# Redesigning a nanobody against an allophanate hydrolase C-terminal domain-containing protein

The target is an allophanate hydrolase C-terminal domain-containing protein from Pseudomonadota, and the binder is a nanobody; residues are numbered sequentially along each chain.

Target sequence: MIISNHSSAQIMQIAVVGAHLAGMPLHYQLTDRGCHFIKACKTASSYRLYALANTNPSKPGLVRVSEAGVAIDLEVYEMPIIEVGSFLNLIGHPLGLGSVELDDGAWVKGFICEPQAIISGVDISQFGGWRPYVRGLG

Starting nanobody, the first reference: EVQLQESGGGLVQAGGSLRLSCAASGSISSFDWTGWYRQAPGKQREVVAVIFSNGNTYYVDSVKGRFTISRDNAKNTVYLQMNSLKPEDTAVYYCNVGPKSRPGGTEWGKGTLVTVSS

The structures and the shifts in binding described here all came from a structure prediction model; nothing was measured at the bench.

## 1. W33M in CDR1

W33 sat against a target loop, touching G23, M24 and P25, and its side chain hydrogen-bonded to the backbone of G23. The change put methionine there, which is also hydrophobic but is flexible and has no hydrogen-bonding group to match the indole's.

The variant ranked lower than the starting design, which stayed the reference. M33 still touched the target's M24 and P25, but the hydrogen bond and the contact with G23 were gone, and the whole pose shifted. New hydrogen bonds from the binder's Y59 and D61 to the target's N56 did not make up the difference. The likely reason is that methionine cannot replace tryptophan's polar contact.

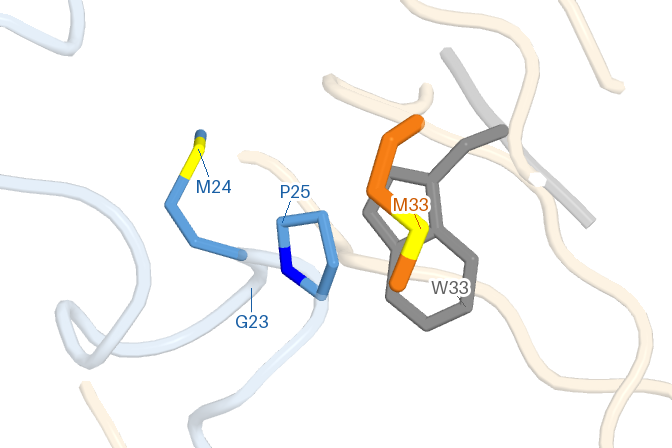
Close-up of W33M, with the old side chain in gray, the new one in orange and the target's G23, M24 and P25 in blue. The close-ups each come from a single predicted structure, whose polar contacts are dashed; the description keeps to bonds found in a majority of the models.

## 2. D32E and W33L in CDR1

This variant changed two neighbors. The binder's D32 formed a salt bridge with the target's R135, and glutamate keeps that negative charge on a longer side chain. W33 had the contacts described above, and leucine offers a smaller, purely hydrophobic replacement.

It ranked far lower, and the starting design remained the reference. E32 kept the salt bridge and also reached G23 and M24, while L33 still touched G23, M24 and P25. The pose moved, however, and the binder's V47 lost its contact with the target's L26. The two changes cannot be separated, but the tryptophan's hydrogen bond was again missing, which may be part of the cause.

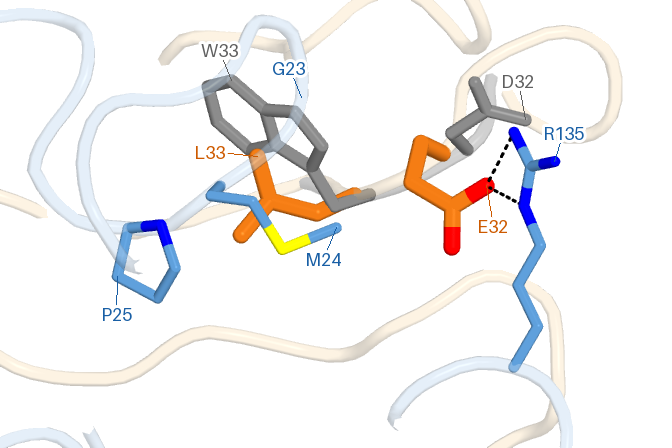
Close-up of D32E and W33L, the old binder laid onto the new pose, with the target's G23, M24, P25 and R135.

## 3. T57Q in CDR2

T57 was at the edge of the interface, only just within reach of the target's N56. Glutamine is longer and still polar, so it could in principle have reached further.

The variant ranked far lower and was set aside. Its predicted placement was too uncertain for any new contact to be read from it, so the structure offers no explanation. What can be said is that a residue with little direct contact was still sensitive to change.

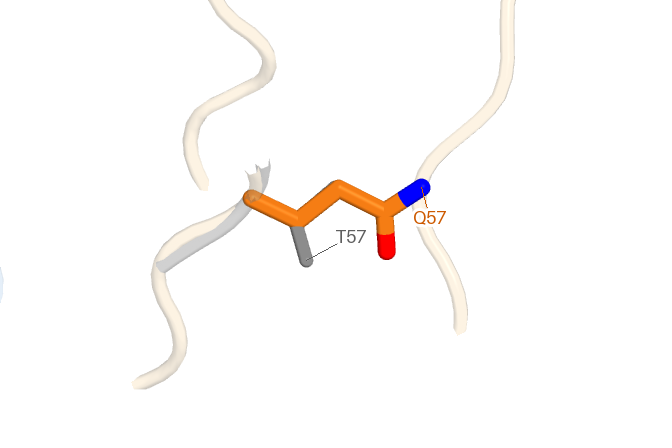
Close-up of T57Q, the variant laid onto the earlier design's pose, with no target residue close enough to be drawn.

## 4. F52W and Y58F in CDR2

F52 touched the target's P25 and P57, and Y58 lay against N56 and P57. One change enlarged an aromatic ring system; the other kept the ring but removed its hydroxyl.

The variant ranked higher and became the reference. W52 and F58 touched the same target residues as their predecessors, so the contact list does not show where the gain came from. Tryptophan's larger aromatic surface suits a proline-lined patch and may have helped, but the two changes came together and neither can be given the credit.

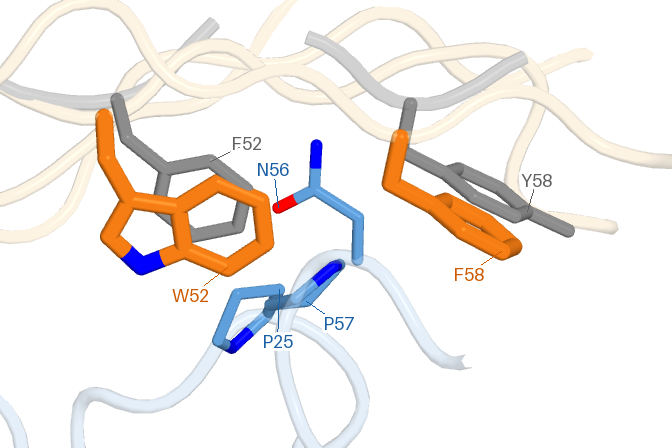
Close-up of F52W and Y58F, with the target's P25, N56 and P57.

## 5. F58Q in CDR2 and G105R in CDR3

In the new reference, F58 rested on the target's N56 and P57 without a hydrogen bond. G105 only grazed G23. The changes exchanged an aromatic residue for a polar one and introduced a long, positively charged side chain into CDR3.

This variant also ranked higher, and both changes were carried forward. Q58 kept N56 and P57, added S58, and hydrogen-bonded to both the backbone and the side chain of that serine. R105 settled on no lasting target contact. W52 now reached the target's S58 and V134 too, while the binder's R45 gave up its salt bridge with the target's D32. The polar loop around S58 probably favors an amide over a plain ring, though the pairing leaves the share of each change open.

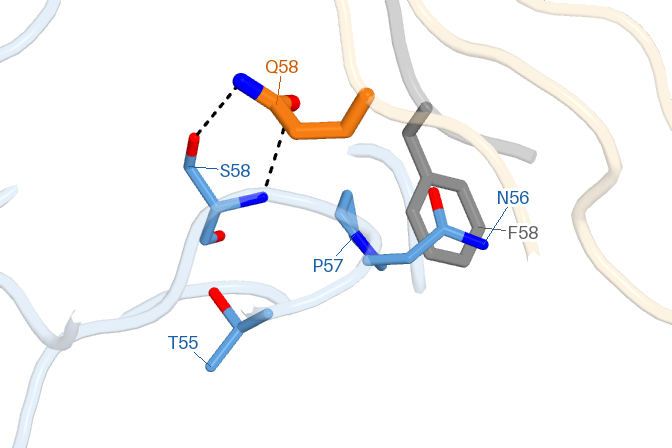
Close-up of F58Q, with the target's T55, N56, P57 and S58.

## 6. N54V in CDR2 and G104R in CDR3

N54 lay against L137, near the end of a target helix, and G104 was at the margin of A22 and G23. Valine is hydrophobic, like L137, while arginine brings bulk and positive charge.

The variant ranked far lower, and the reference did not change. V54 still touched L137, and R104 came only marginally near G23. These contacts do not account for so large a drop, and the pair leaves open which change did the harm.

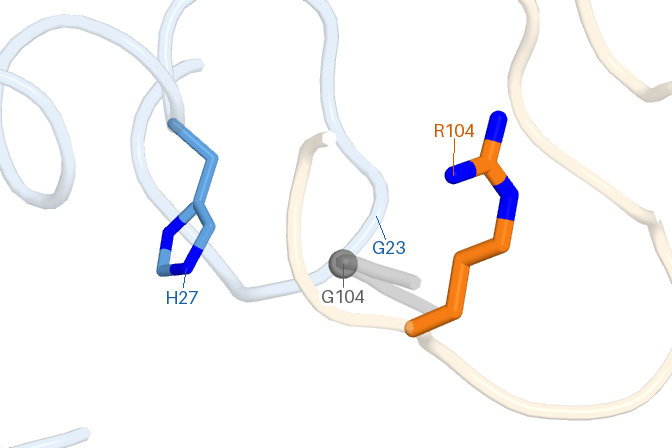
Close-up of G104R, with the target's G23 and H27.

## 7. W52L in CDR2

By this point W52 was touching four target residues: M24, P25, S58 and V134. Leucine is hydrophobic too, but much smaller and not aromatic.

The variant ranked far lower and was dropped. L52 held no lasting contact with the target. Nearby, N54 lost L137 and Q58 lost N56. The salt bridge between the binder's R45 and the target's D32 returned, but it was not enough to compensate. Leucine is probably too small to fill the space tryptophan occupied.

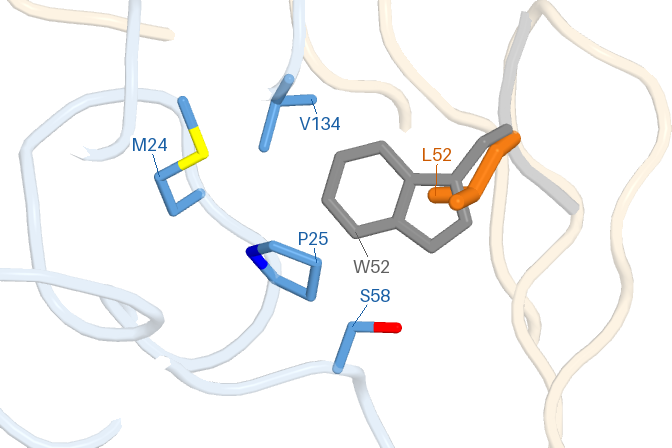
Close-up of W52L, with the target's M24, P25, S58 and V134.

## 8. W33S in CDR1 and W52H in CDR2

Here both tryptophans changed at once. W33 contributed its hydrogen bond to the backbone of G23 and contacts with M24 and P25; W52 covered M24, P25, S58 and V134. Serine is small and polar, and histidine is a smaller, more polar ring.

The variant ranked far lower, leaving the reference in place. The model could not settle on a placement, so no new contacts can be described. Losing two large aromatic surfaces together is a plausible cause, but the variant does not say which loss mattered more.

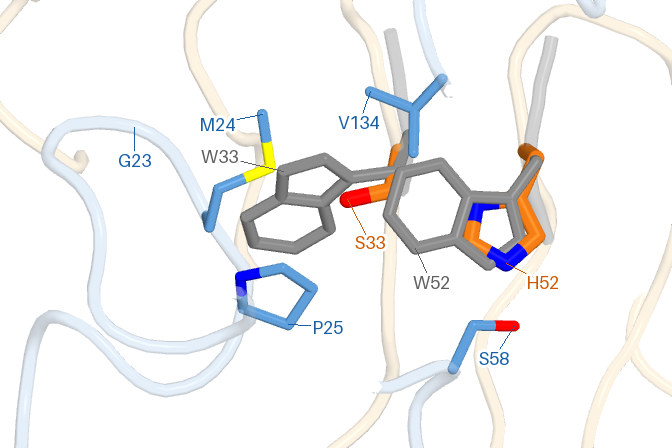
Close-up of W33S and W52H, the variant laid onto the earlier design's pose, with the target's G23, M24, P25, S58 and V134.

## 9. W52Y and S53T in CDR2

W52 again had its four contacts, and S53 just brushed the target's G138. Tyrosine keeps an aromatic ring and adds a hydroxyl; threonine adds a methyl group to serine.

The variant ranked far lower and was not kept. Y52 gained a side-chain hydrogen bond to the backbone of S58 but lost the broad contact that tryptophan had made. T53 did rest against G138. The new hydrogen bond probably could not repay the lost surface, although S53T may have contributed to the fall.

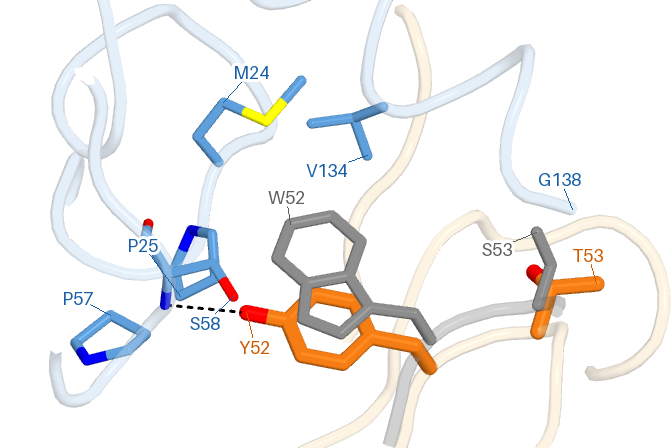
Close-up of W52Y and S53T, with the target's M24, P25, P57, S58, V134 and G138.

## 10. Y59T in CDR2

Y59 made only slight contact with the target's N56. Threonine keeps a hydroxyl but loses the aromatic ring.

The variant ranked far lower, so the reference stood. T59 made the same slight contact with N56, and the binder's R45 regained its salt bridge with the target's D32. Nothing in these contacts explains the drop. One possibility is that the tyrosine ring supports the shape of CDR2 from within the nanobody.

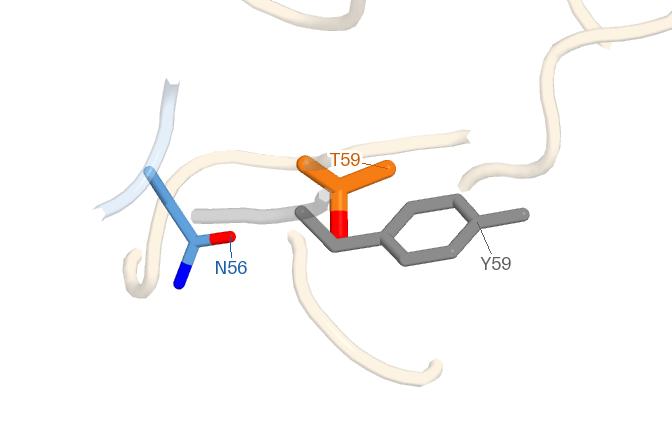
Close-up of Y59T, with the target's N56.

## 11. N54G and Y59L in CDR2

N54 rested on the target's L137, and Y59 was marginal to N56. Glycine removes the first side chain altogether, while leucine replaces an aromatic ring with a smaller hydrophobic group.

The variant ranked lower, and the reference was retained. G54 only skimmed G138, L59 stayed at the edge of N56, and W52 lost its contact with S58. The binder's Q44 picked up L90 on the target. Loss of the contact with L137 may have contributed, but the two changes cannot be told apart.

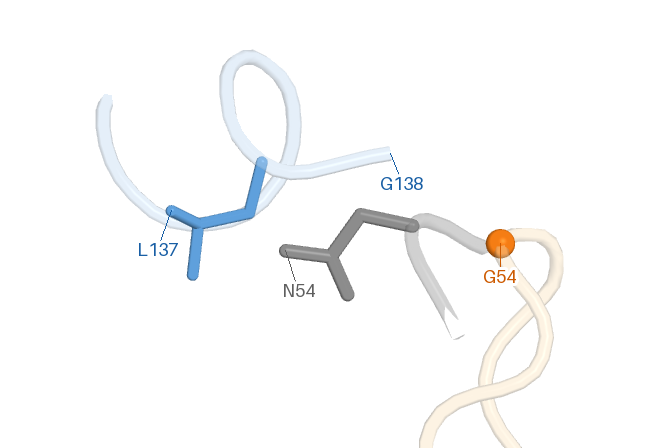
Close-up of N54G, with the target's L137 and G138.

## 12. Q58H in CDR2

Q58 touched N56, P57 and S58 and hydrogen-bonded to S58 through both that residue's backbone and its side chain. Histidine is also polar, but it carries a ring in place of the amide.

This single change ranked lower and was not adopted. H58 kept all three contacts but hydrogen-bonded to the backbone of T55 instead, giving up both bonds to S58. W52 also lost S58. The amide's pair of hydrogen bonds is the likeliest difference.

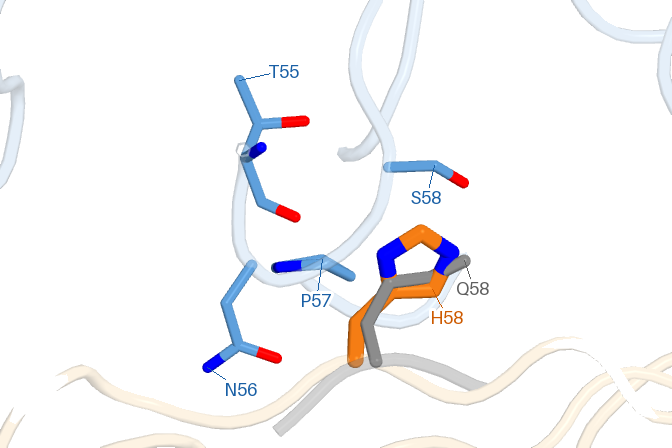
Close-up of Q58H, with the target's T55, N56, P57 and S58.

## 13. N54S and Y59N in CDR2

N54 and Y59 had the same roles as before, one against L137 and the other beside N56. Both replacements are polar and smaller than the residues they replaced.

The variant ranked far lower, and the reference was unchanged. S54 made only faint contact with L137 and G138. N59 gained a hydrogen bond from its own backbone to the target's N56, yet W52 lost S58 and Q58 lost N56. The shorter serine may hold L137 less well, but the pairing prevents a firm assignment.

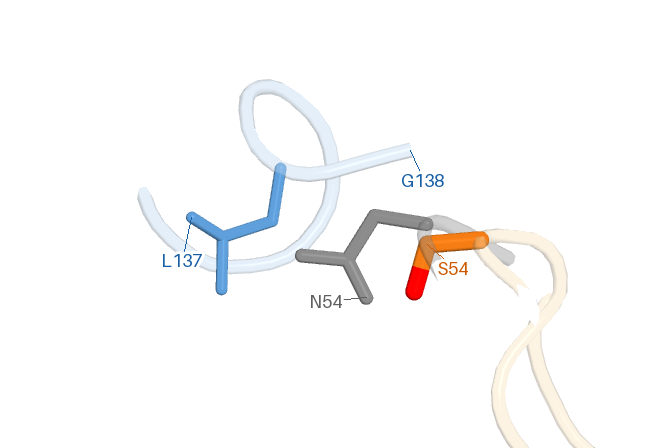
Close-up of N54S, with the target's L137 and G138.

## 14. D32R in CDR1

The binder's D32 still touched the target's R135 and formed a salt bridge with it. Arginine reverses the charge at this position, placing positive beside positive.

The variant ranked higher and became the reference. R32 lost the salt bridge and lay close to R135 despite the matching charge, but it also touched V134. Q44 gained contact with the target's L90. Simple charge pairing would have predicted the opposite. The longer side chain's added contact may offset the repulsion, but the contacts do not fully explain the gain.

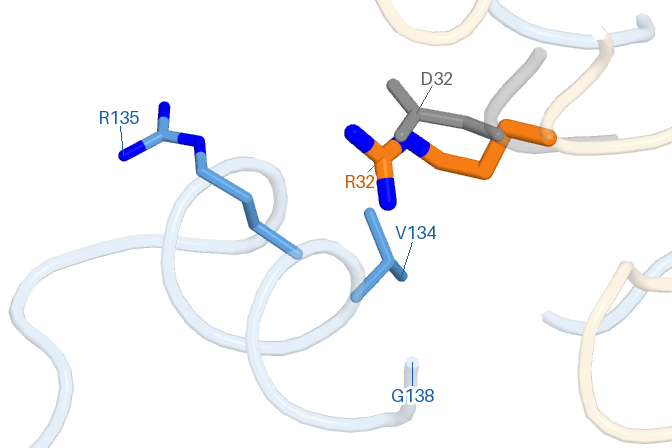
Close-up of D32R, with the target's V134, R135 and G138.

## 15. R32G in CDR1 and P103A in CDR3

R32 lay against V134 and R135, and P103 touched the target's A22. Both changes trimmed side chains, one down to nothing and the other to a single methyl group.

The variant ranked far lower and was rejected. Neither G32 nor A103 kept a lasting target contact, and the binder's R102 moved against R131, another pairing of like charges. Lost contact surface is a reasonable explanation, shared between two changes that cannot be separated.

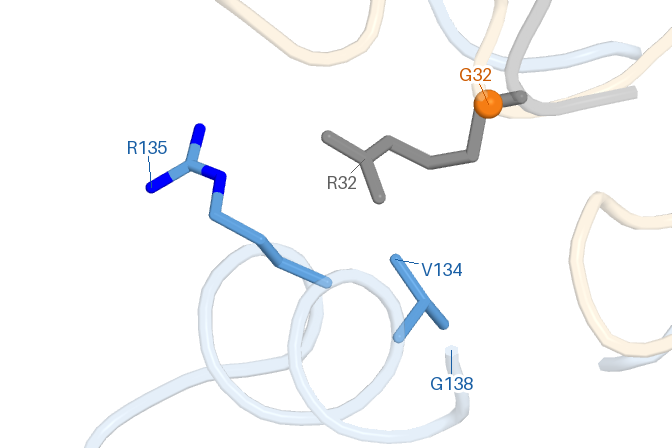
Close-up of R32G, with the target's V134, R135 and G138.

## 16. W52F in CDR2

W52 now touched P25, S58 and V134. Phenylalanine, the residue originally at this position, is aromatic but smaller.

The variant ranked far lower, so the reference held. F52 only skimmed P25, the pose shifted, and V47 and Q58 both lost contact with the target's N56. Because this was the only change, it shows that the current design depends on tryptophan here, probably for its greater size.

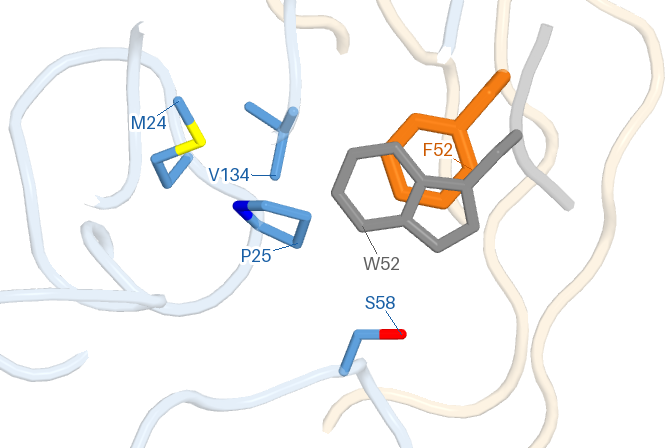
Close-up of W52F, with the target's M24, P25, S58 and V134.

## The best design and what this target wants

The best design was the D32R variant, which carries D32R, F52W, Y58Q and G105R relative to the start and ranked far higher than it.

Final sequence: EVQLQESGGGLVQAGGSLRLSCAASGSISSFRWTGWYRQAPGKQREVVAVIWSNGNTQYVDSVKGRFTISRDNAKNTVYLQMNSLKPEDTAVYYCNVGPKSRPGRTEWGKGTLVTVSS

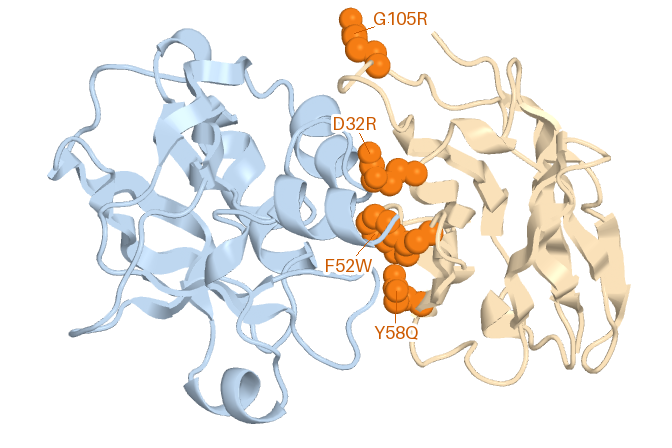
The whole final complex, with the target in pale blue, the binder in pale orange and the side chains that differ from the start as orange spheres.

The predictions favor large aromatic residues facing the target's M24–P25 loop. Position 52 is the clearest case: tryptophan spans P25, S58 and V134, and leucine or phenylalanine alone cost a great deal. Tyrosine and histidine also did badly, though each came with a second change. Position 33 likewise favors tryptophan, which adds a hydrogen bond to G23's backbone.

Position 58 favors glutamine, whose side chain can hydrogen-bond with S58; histidine was weaker in the predictions. At position 32, a long arginine did better than aspartate despite sitting near R135, so charge matching alone is a poor guide there. Glycine did badly, but only alongside P103A.

Avoid casual changes at the edges of CDR2. T57Q and Y59T were both costly without a visible contact to blame, and every variant that altered N54 ranked lower, always with a partner change. G105R is best treated as tolerated, not proven helpful. Finally, the salt bridge from the binder's R45 to the target's D32 returned in several lower-ranking variants, so regaining one charged contact does not make up for losing a well-fitted CDR2.